Interviewer: What is the target, and where is the site?

Designer: It is a response regulator from Ignavibacteria, possibly just one domain of it. The site is a mostly helical surface with an adjoining loop, and the binder is a nanobody. All structures and binding outcomes here come from computational prediction, not measurement.

Interviewer: The target sequence is: MIGERKNILVVEDNRETQLIIKVALRDNYNVELINNAADAINVVRNNSFDIILLDVNLNGEGDGKDILTFLREKYNKTELPVIIMTAYDLSDEDKTFFNENANTFISKPIDKKIICSEIEKLIFN

The starting nanobody is: QVQLQESGGGLVQAGGSLRLSCAASGTVSNVRRTGWYRQAPGKERELVAGIYSGGVLDYADSVKGRFTISRDNAKNTVYLQMNSLKPEDTAVYYCAVKESVSGRGSRFKTYWGQGTQVTVSS

In silico complex, binder last:
Amino acid sequence: MIGERKNILVVEDNRETQLIIKVALRDNYNVELINNAADAINVVRNNSFDIILLDVNLNGEGDGKDILTFLREKYNKTELPVIIMTAYDLSDEDKTFFNENANTFISKPIDKKIICSEIEKLIFN
Amino acid sequence: QVQLQESGGGLVQAGGSLRLSCAASGTVSNVRRTGWYRQAPGKERELVAGIYSGGVLDYADSVKGRFTISRDNAKNTVYLQMNSLKPEDTAVYYCAVKESVSGRGSRFKTYWGQGTQVTVSS
Repeated sequence: MIGERKNILVVEDNRETQLIIKVALRDNYNVELINNAADAINVVRNNSFDIILLDVNLNGEGDGKDILTFLREKYNKTELPVIIMTAYDLSDEDKTFFNENANTFISKPIDKKIICSEIEKLIFN
Repeated sequence: QVQLQESGGGLVQAGGSLRLSCAASGTVSNVRRTGWYRQAPGKERELVAGIYSGGVLDYADSVKGRFTISRDNAKNTVYLQMNSLKPEDTAVYYCAVKESVSGRGSRFKTYWGQGTQVTVSS
């Protein structure tokens, strides 16, 4: 088969941020949007993704650390890259956890050039 | 530093129910997930149900709707309510705690109980 599109999972509960990311990426990638940790875990269990964009702060039950705990049991950072999206400085403990289990950070609000560049670095090496 | 003791296993007819308990003792810090795994003869150990520290409940597809994981923080005990049991559920069930190791960044360590046998006859 010739060049299939890469699949991106976006875990983000803010609708404006979801739309910005969708518009930025939909021309080049298959984008799936999920707004909570439990659904994200279920979707990854049942489907394959090439990269995950993960908001640190999710409303409702669960958070980004729950998702990474699940992912890193099955996949290392090379097998399934994760980009952390954050609006605020993280605590030292959270920085340590995400540095060990995720690949890079992007600041909110999302910039199309930056997000596309970081995805390309991780997917295409 | 964590000791885990499972109980509640046994022999049950298909369609029946069992409730497994996992009592934890000792020092516990930075717990990321507590859960139940199972292992049938000749198969790999698989996650059945988990409670993550952030609140996520996670179930294997094969047990969704039939099994319920819950926690009693006062007793430091995690339960697995197993309803509508099938012969395919026959396995040794293990309680497990996944902990982030503090100090030099996040690393995970898993503590295992000794296991409790569940046998579902047809």

Numbering runs sequentially along each chain, without an antibody scheme. The first round changes binder serine 53 to alanine in CDR2, the second binding loop, where it grazes target Asp66. Does the nanobody bind more or less avidly?

Designer: More avidly, the prediction suggests, so this becomes the current lead. Ala53 still only grazes Asp66, but binder Arg32 gains a salt bridge to target Asp63, and binder Tyr52 replaces Val56 against target Ile41. The benefit may come from the loops settling differently.

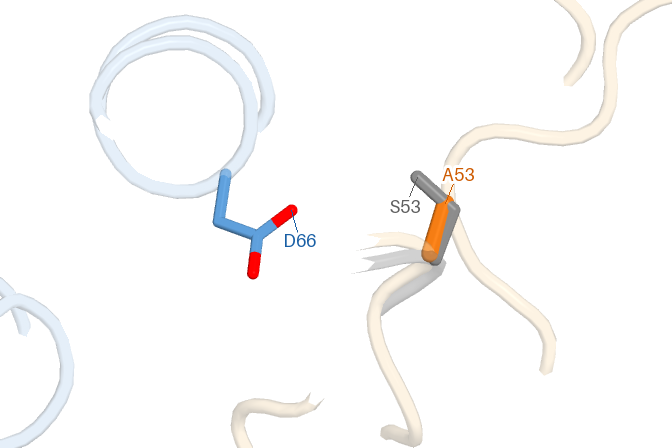
Serine 53 to alanine beside target Asp66, with the old side chain gray, the new one orange and target residues blue. The close-ups each come from a single predicted structure, whose polar contacts are dashed; a bond that most other predictions lack is treated as absent in the text.

Interviewer: Next come tyrosine 59 to arginine in CDR2, with glycine 103 to alanine and serine 106 to asparagine in CDR3. Tyr59 brushes target Arg45, the Gly103 backbone hydrogen-bonds to target Glu100, and Ser106 has no lasting contact. Which direction does binding move?

Designer: Sharply downward in the prediction, with no reliable placement of the binder. Alanine might restrict a backbone shape that glycine allows, but the three substitutions cannot be separated.

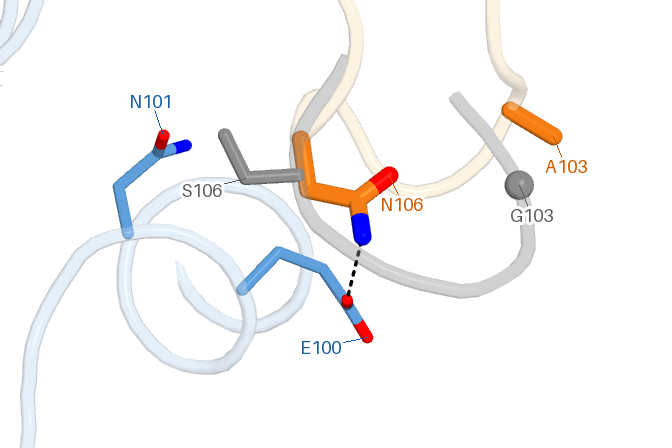
Serine 106 to asparagine and glycine 103 to alanine, with target Glu100 and Asn101.

Interviewer: Now take arginine 32 to glycine, serine 106 to phenylalanine and phenylalanine 108 to tyrosine. In CDR1, Arg32 pairs with target Asp63 and Asp66 and rests against Lys65 and Thr69. In CDR3, Ser106 is free, while Phe108 meets target Thr69, Arg72, Phe97 and Asn101. Is affinity enhanced over the current lead?

Designer: No, predicted affinity is greatly diminished, and no dependable complex emerges. Two well-connected side chains change together, so either loss could matter, as could the added bulk at 106.

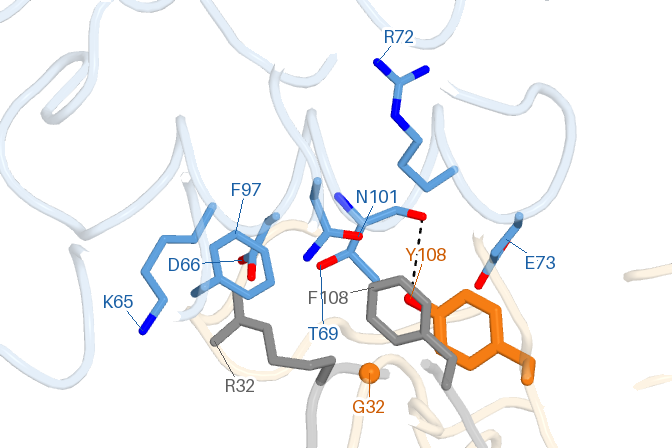
Phenylalanine 108 to tyrosine and arginine 32 to glycine, with target Lys65, Asp66, Thr69, Arg72 and Phe97.

Interviewer: In CDR2, Asp58 forms a salt bridge with target Arg45. Would you estimate that aspartate 58 to glutamate improves, impairs or maintains binding?

Designer: It is expected to impair it severely. The bridge survives, but binder Tyr37 and Gly54 lose hydrogen bonds to target Glu73 and Gly62, respectively, and binder Tyr52 leaves target Ile41. Accommodating the longer side chain probably displaces the rest of the interface.

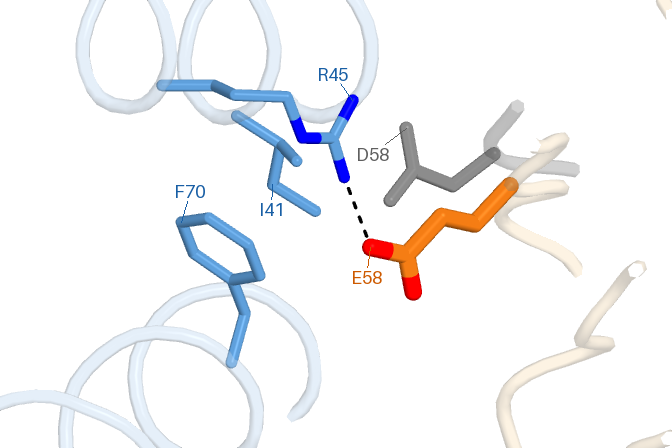
Aspartate 58 to glutamate, with target Ile41, Arg45 and Phe70.

Interviewer: Thr110 in CDR3 has no consistent target partner. Frankly, is threonine 110 to arginine bad news for binding?

Designer: Yes, modelled binding suffers badly. Arg110 gains a salt bridge to target Glu73, but binder Lys64 loses its hydrogen bond to target Asn42, and binder Val56 replaces Tyr52 against target Ile41. Since binder Arg33 pairs with Glu73 from the start, another arginine may compete with it.

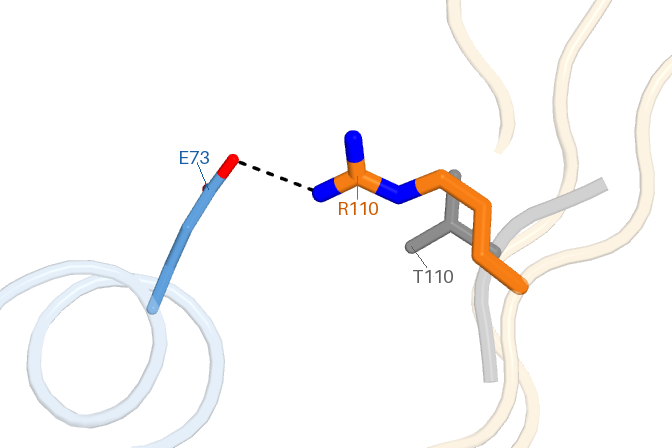
Threonine 110 to arginine, with target Glu73.

Interviewer: This round tries phenylalanine 108 to tyrosine alone, altering the ring that lies against target Thr69, Arg72, Phe97 and Asn101. Is binding more or less avid?

Designer: Far less avid, by prediction, and the binder's position becomes uncertain. Tyrosine adds only a hydroxyl, which may lack room or a hydrogen-bond partner there. This substitution could be enough to explain the third round.

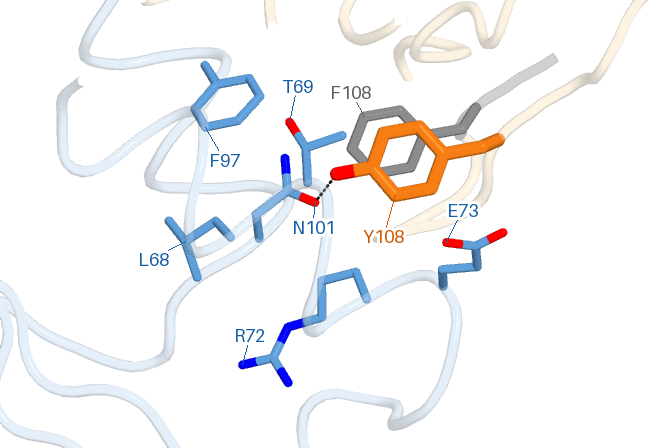
Phenylalanine 108 to tyrosine, with target Leu68, Thr69, Arg72, Phe97 and Asn101.

Interviewer: Consider tyrosine 59 to phenylalanine, serine 106 to isoleucine and phenylalanine 108 to proline. Tyr59 skims target Arg45, Ser106 lacks a partner, and Phe108 has those same contacts. Which way does binding go?

Designer: Steeply downward, as computed, leaving no trustworthy arrangement to inspect. Proline removes the aromatic ring and constrains the backbone, making it a plausible cause, though this round does not isolate it.

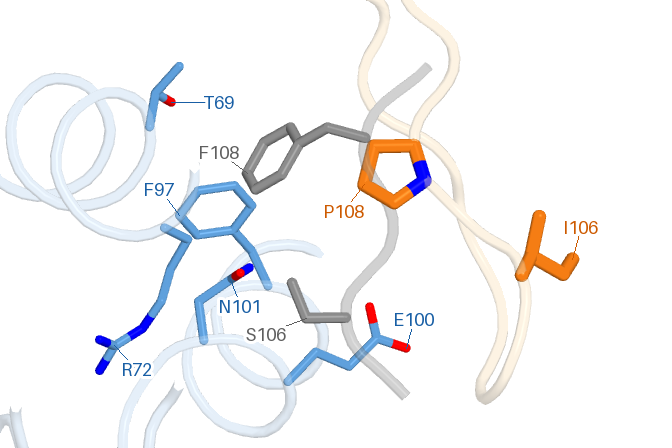
Phenylalanine 108 to proline and serine 106 to isoleucine, overlaid on the earlier pose near target Thr69, Arg72, Phe97 and Asn101.

Interviewer: Gly105 in CDR3 makes no sustained contact with the target. Does glycine 105 to leucine enhance affinity?

Designer: No, predicted affinity is diminished. Leu105 finds no partner either, so the contacts do not explain the drop. The current lead still carries only the Ala53 substitution.

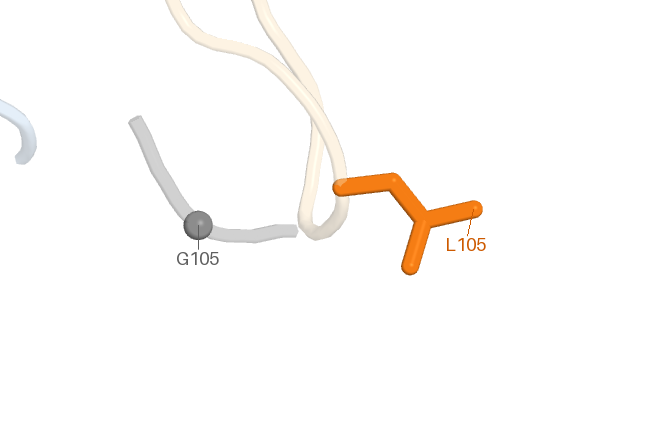
Glycine 105 to leucine, with the old binder overlaid on the new pose and no target residue near enough to draw.

Interviewer: Also in CDR3, we have lysine 98 to leucine, serine 100 to tyrosine and glycine 103 to arginine. Lys98 lightly touches target Thr69 and Glu73, Ser100 brushes target Phe97, and the Gly103 backbone bonds to target Glu100. Do they improve, impair or maintain binding?

Designer: They improve predicted binding, and all three join the current lead. Leu98 rests against target Glu73, while Tyr100 meets target Phe97 and hydrogen-bonds to Glu100 and Asn101. Arg103 has no stable contact. Binder Arg32, Tyr37 and Tyr52 lose their respective links to target Asp63, Glu73 and Ile41. Tyrosine's ring and hydroxyl seem suited to that mixed aromatic and polar patch, but no single substitution can take the credit.

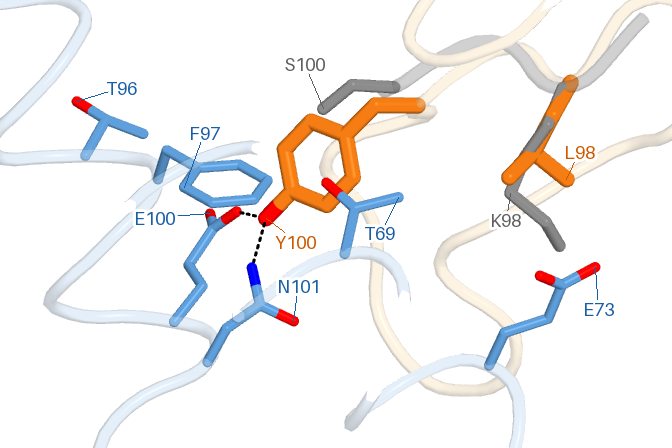
Serine 100 to tyrosine and lysine 98 to leucine, with target Thr69, Glu73, Phe97, Glu100 and Asn101.

Interviewer: Back to the binder's salt bridge with target Arg45. Is aspartate 58 to threonine bad news?

Designer: Yes, computed binding suffers heavily, and the binder has no convincing placement. Neutral threonine cannot form the bridge. Together with the glutamate result, this suggests that both charge and length matter.

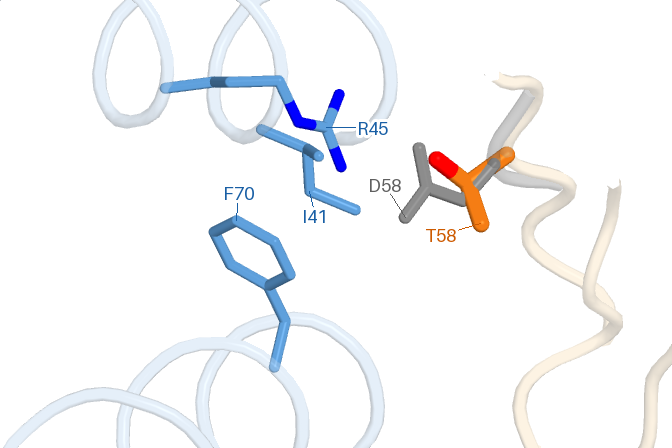
Aspartate 58 to threonine, overlaid on the earlier pose near target Ile41, Arg45 and Phe70.

Interviewer: Binder Arg32 now pairs with target Asp66, hydrogen-bonds to Thr69 and lies against both Thr69 and the similarly charged Lys65. After arginine 32 to tyrosine, is binding more or less avid?

Designer: Less avid, the modelling suggests. Tyr32 touches target Lys65, Thr69 and Phe97, but the salt bridge and hydrogen bond disappear. They apparently outweigh any relief from removing a positive charge beside Lys65.

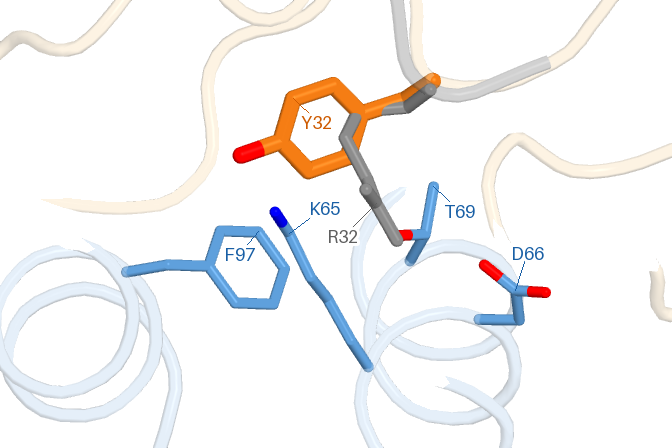
Arginine 32 to tyrosine, with target Lys65, Asp66, Thr69 and Phe97.

Interviewer: Val56 in CDR2 nestles against target Ala37, Asp63 and Asp66, and its backbone hydrogen-bonds to Asp66. Where does binding move with valine 56 to asparagine?

Designer: Far downward in the prediction, with no credible bound arrangement. A polar amide may be costly to bury here without suitable hydrogen-bond partners.

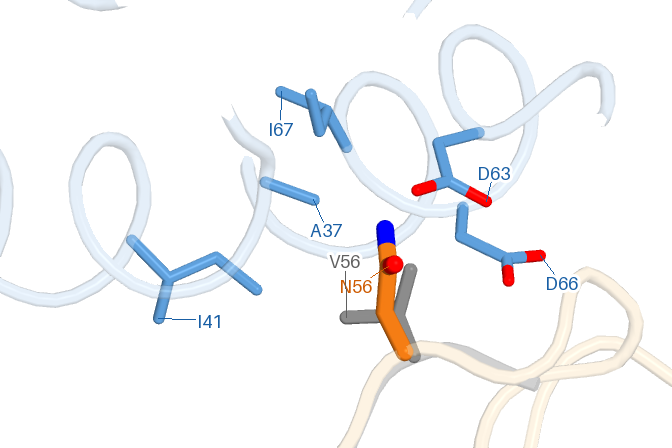
Valine 56 to asparagine, overlaid on the earlier pose near target Ala37, Ile41, Asp63 and Asp66.

Interviewer: Starting from that same valine and its contacts, does valine 56 to alanine enhance affinity over the current lead?

Designer: Yes, predicted affinity is enhanced, and the substitution is kept. Ala56 still touches target Asp66 and retains the backbone bond. Binder Tyr52 regains target Ile41, and binder Gly54 recovers its backbone bond to target Gly62. A smaller side chain that stays nonpolar probably lets the loop seat more closely.

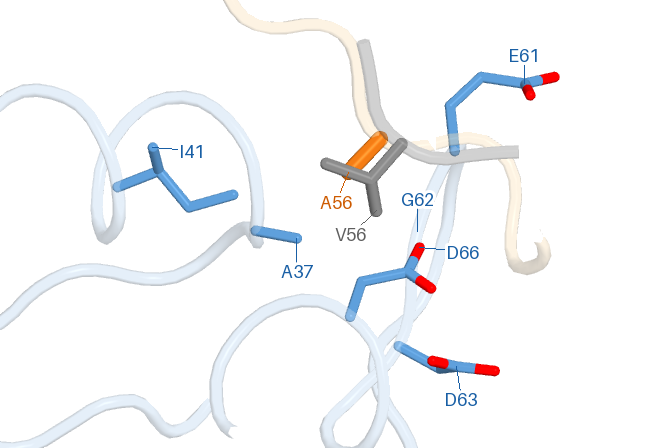
Valine 56 to alanine, with target Ala37, Ile41, Gly62, Asp63 and Asp66.

Interviewer: Tyr52 in CDR2 now lies against target Ile41, Asp66, Thr69 and Phe70. What is your estimate for tyrosine 52 to serine: improved, impaired or maintained binding?

Designer: Greatly impaired, by prediction, with the docking left uncertain. Serine keeps a hydroxyl but presumably cannot fill the space the ring occupies.

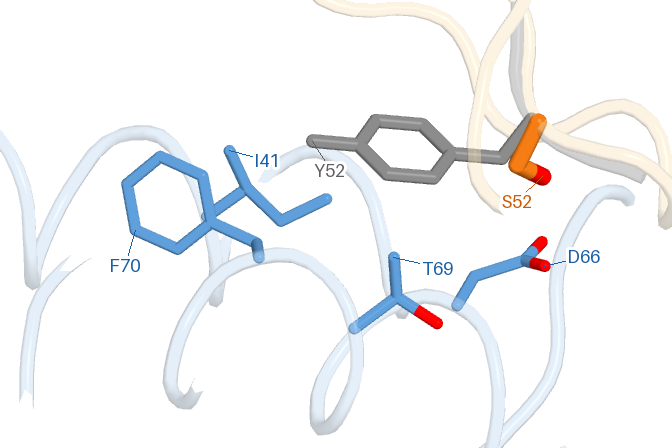
Tyrosine 52 to serine, overlaid on the earlier pose near target Ile41, Asp66, Thr69 and Phe70.

Interviewer: And tyrosine 52 to arginine, replacing the same ring among the same neighbours? Is that bad news?

Designer: Yes, expected binding falls sharply, again without a reliable complex. Arginine is large and could in principle pair with target Asp66, but its flexible, charged side chain likely suits target Ile41 and Phe70 poorly.

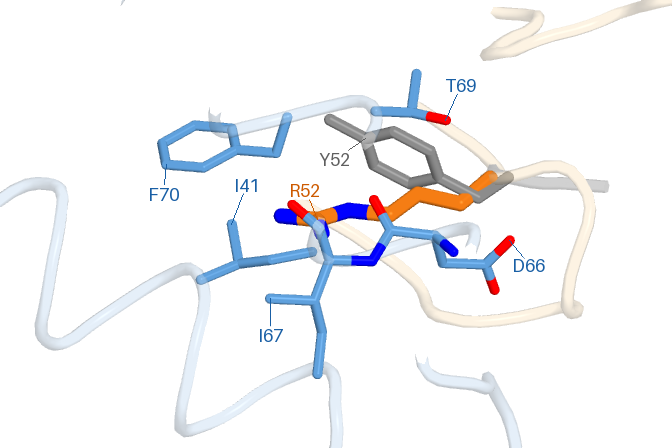
Tyrosine 52 to arginine, overlaid on the earlier pose near target Ile41, Asp66, Thr69 and Phe70.

Interviewer: The backbone of Gly55 in CDR2 hydrogen-bonds to target Asp66. After glycine 55 to histidine, does the nanobody bind more or less avidly?

Designer: Much less avidly, as modelled, and no clear binding position emerges. This turn may need glycine's flexibility, or simply have no room for a ring.

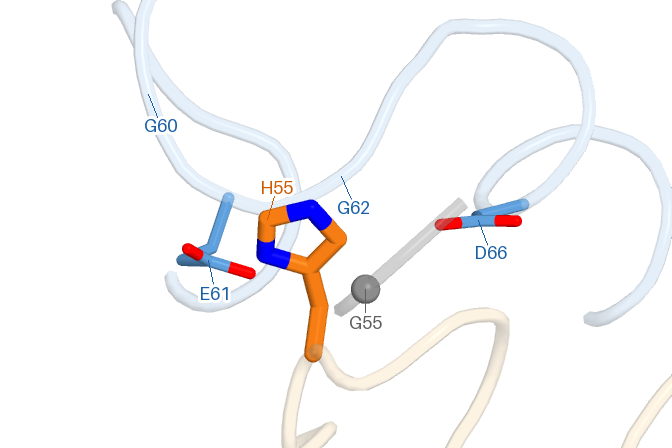
Glycine 55 to histidine, overlaid on the earlier pose near target Gly60, Glu61, Gly62 and Asp66.

Interviewer: Which design comes out best overall?

Designer: The one combining serine 53 to alanine, valine 56 to alanine, lysine 98 to leucine, serine 100 to tyrosine and glycine 103 to arginine. It is predicted to bind far better than the start, with a confidently modelled interface.

Its sequence is: QVQLQESGGGLVQAGGSLRLSCAASGTVSNVRRTGWYRQAPGKERELVAGIYAGGALDYADSVKGRFTISRDNAKNTVYLQMNSLKPEDTAVYYCAVLEYVSRRGSRFKTYWGQGTQVTVSS

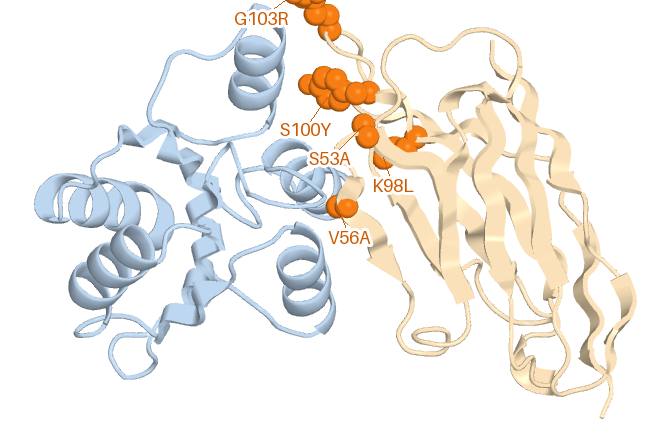
The final complex, with the target pale blue, the binder pale orange and side chains that differ from the start as orange spheres.

Interviewer: What does this target want from a binder?

Designer: The predictions favor a compact CDR2, with alanines at 53 and 56 flanking Gly54 and Gly55, whose backbone reaches target Asp66 and Gly62. On either side, they favor aromatic Tyr52 against target Ile41 and Phe70, and short, acidic Asp58 opposite target Arg45.

In CDR1, Arg32 and Arg33 supply positive charges for target Asp66 and Glu73, although Arg33 is never varied. In CDR3, the predictions favor phenylalanine at 108, which ends up against target Thr69, Arg72 and Glu73. Leu98, Tyr100 and Arg103 are favored as a set, with the tyrosine reaching target Phe97, Glu100 and Asn101.

They disfavor bulk at binder position 55, a polar amide at 56, leucine at 105, arginine at 110 and losing the ring at 52. Even conservative substitutions, such as glutamate at 58 or tyrosine at 108, carry large predicted costs, so a side chain seems to need a close fit as well as compatible chemistry.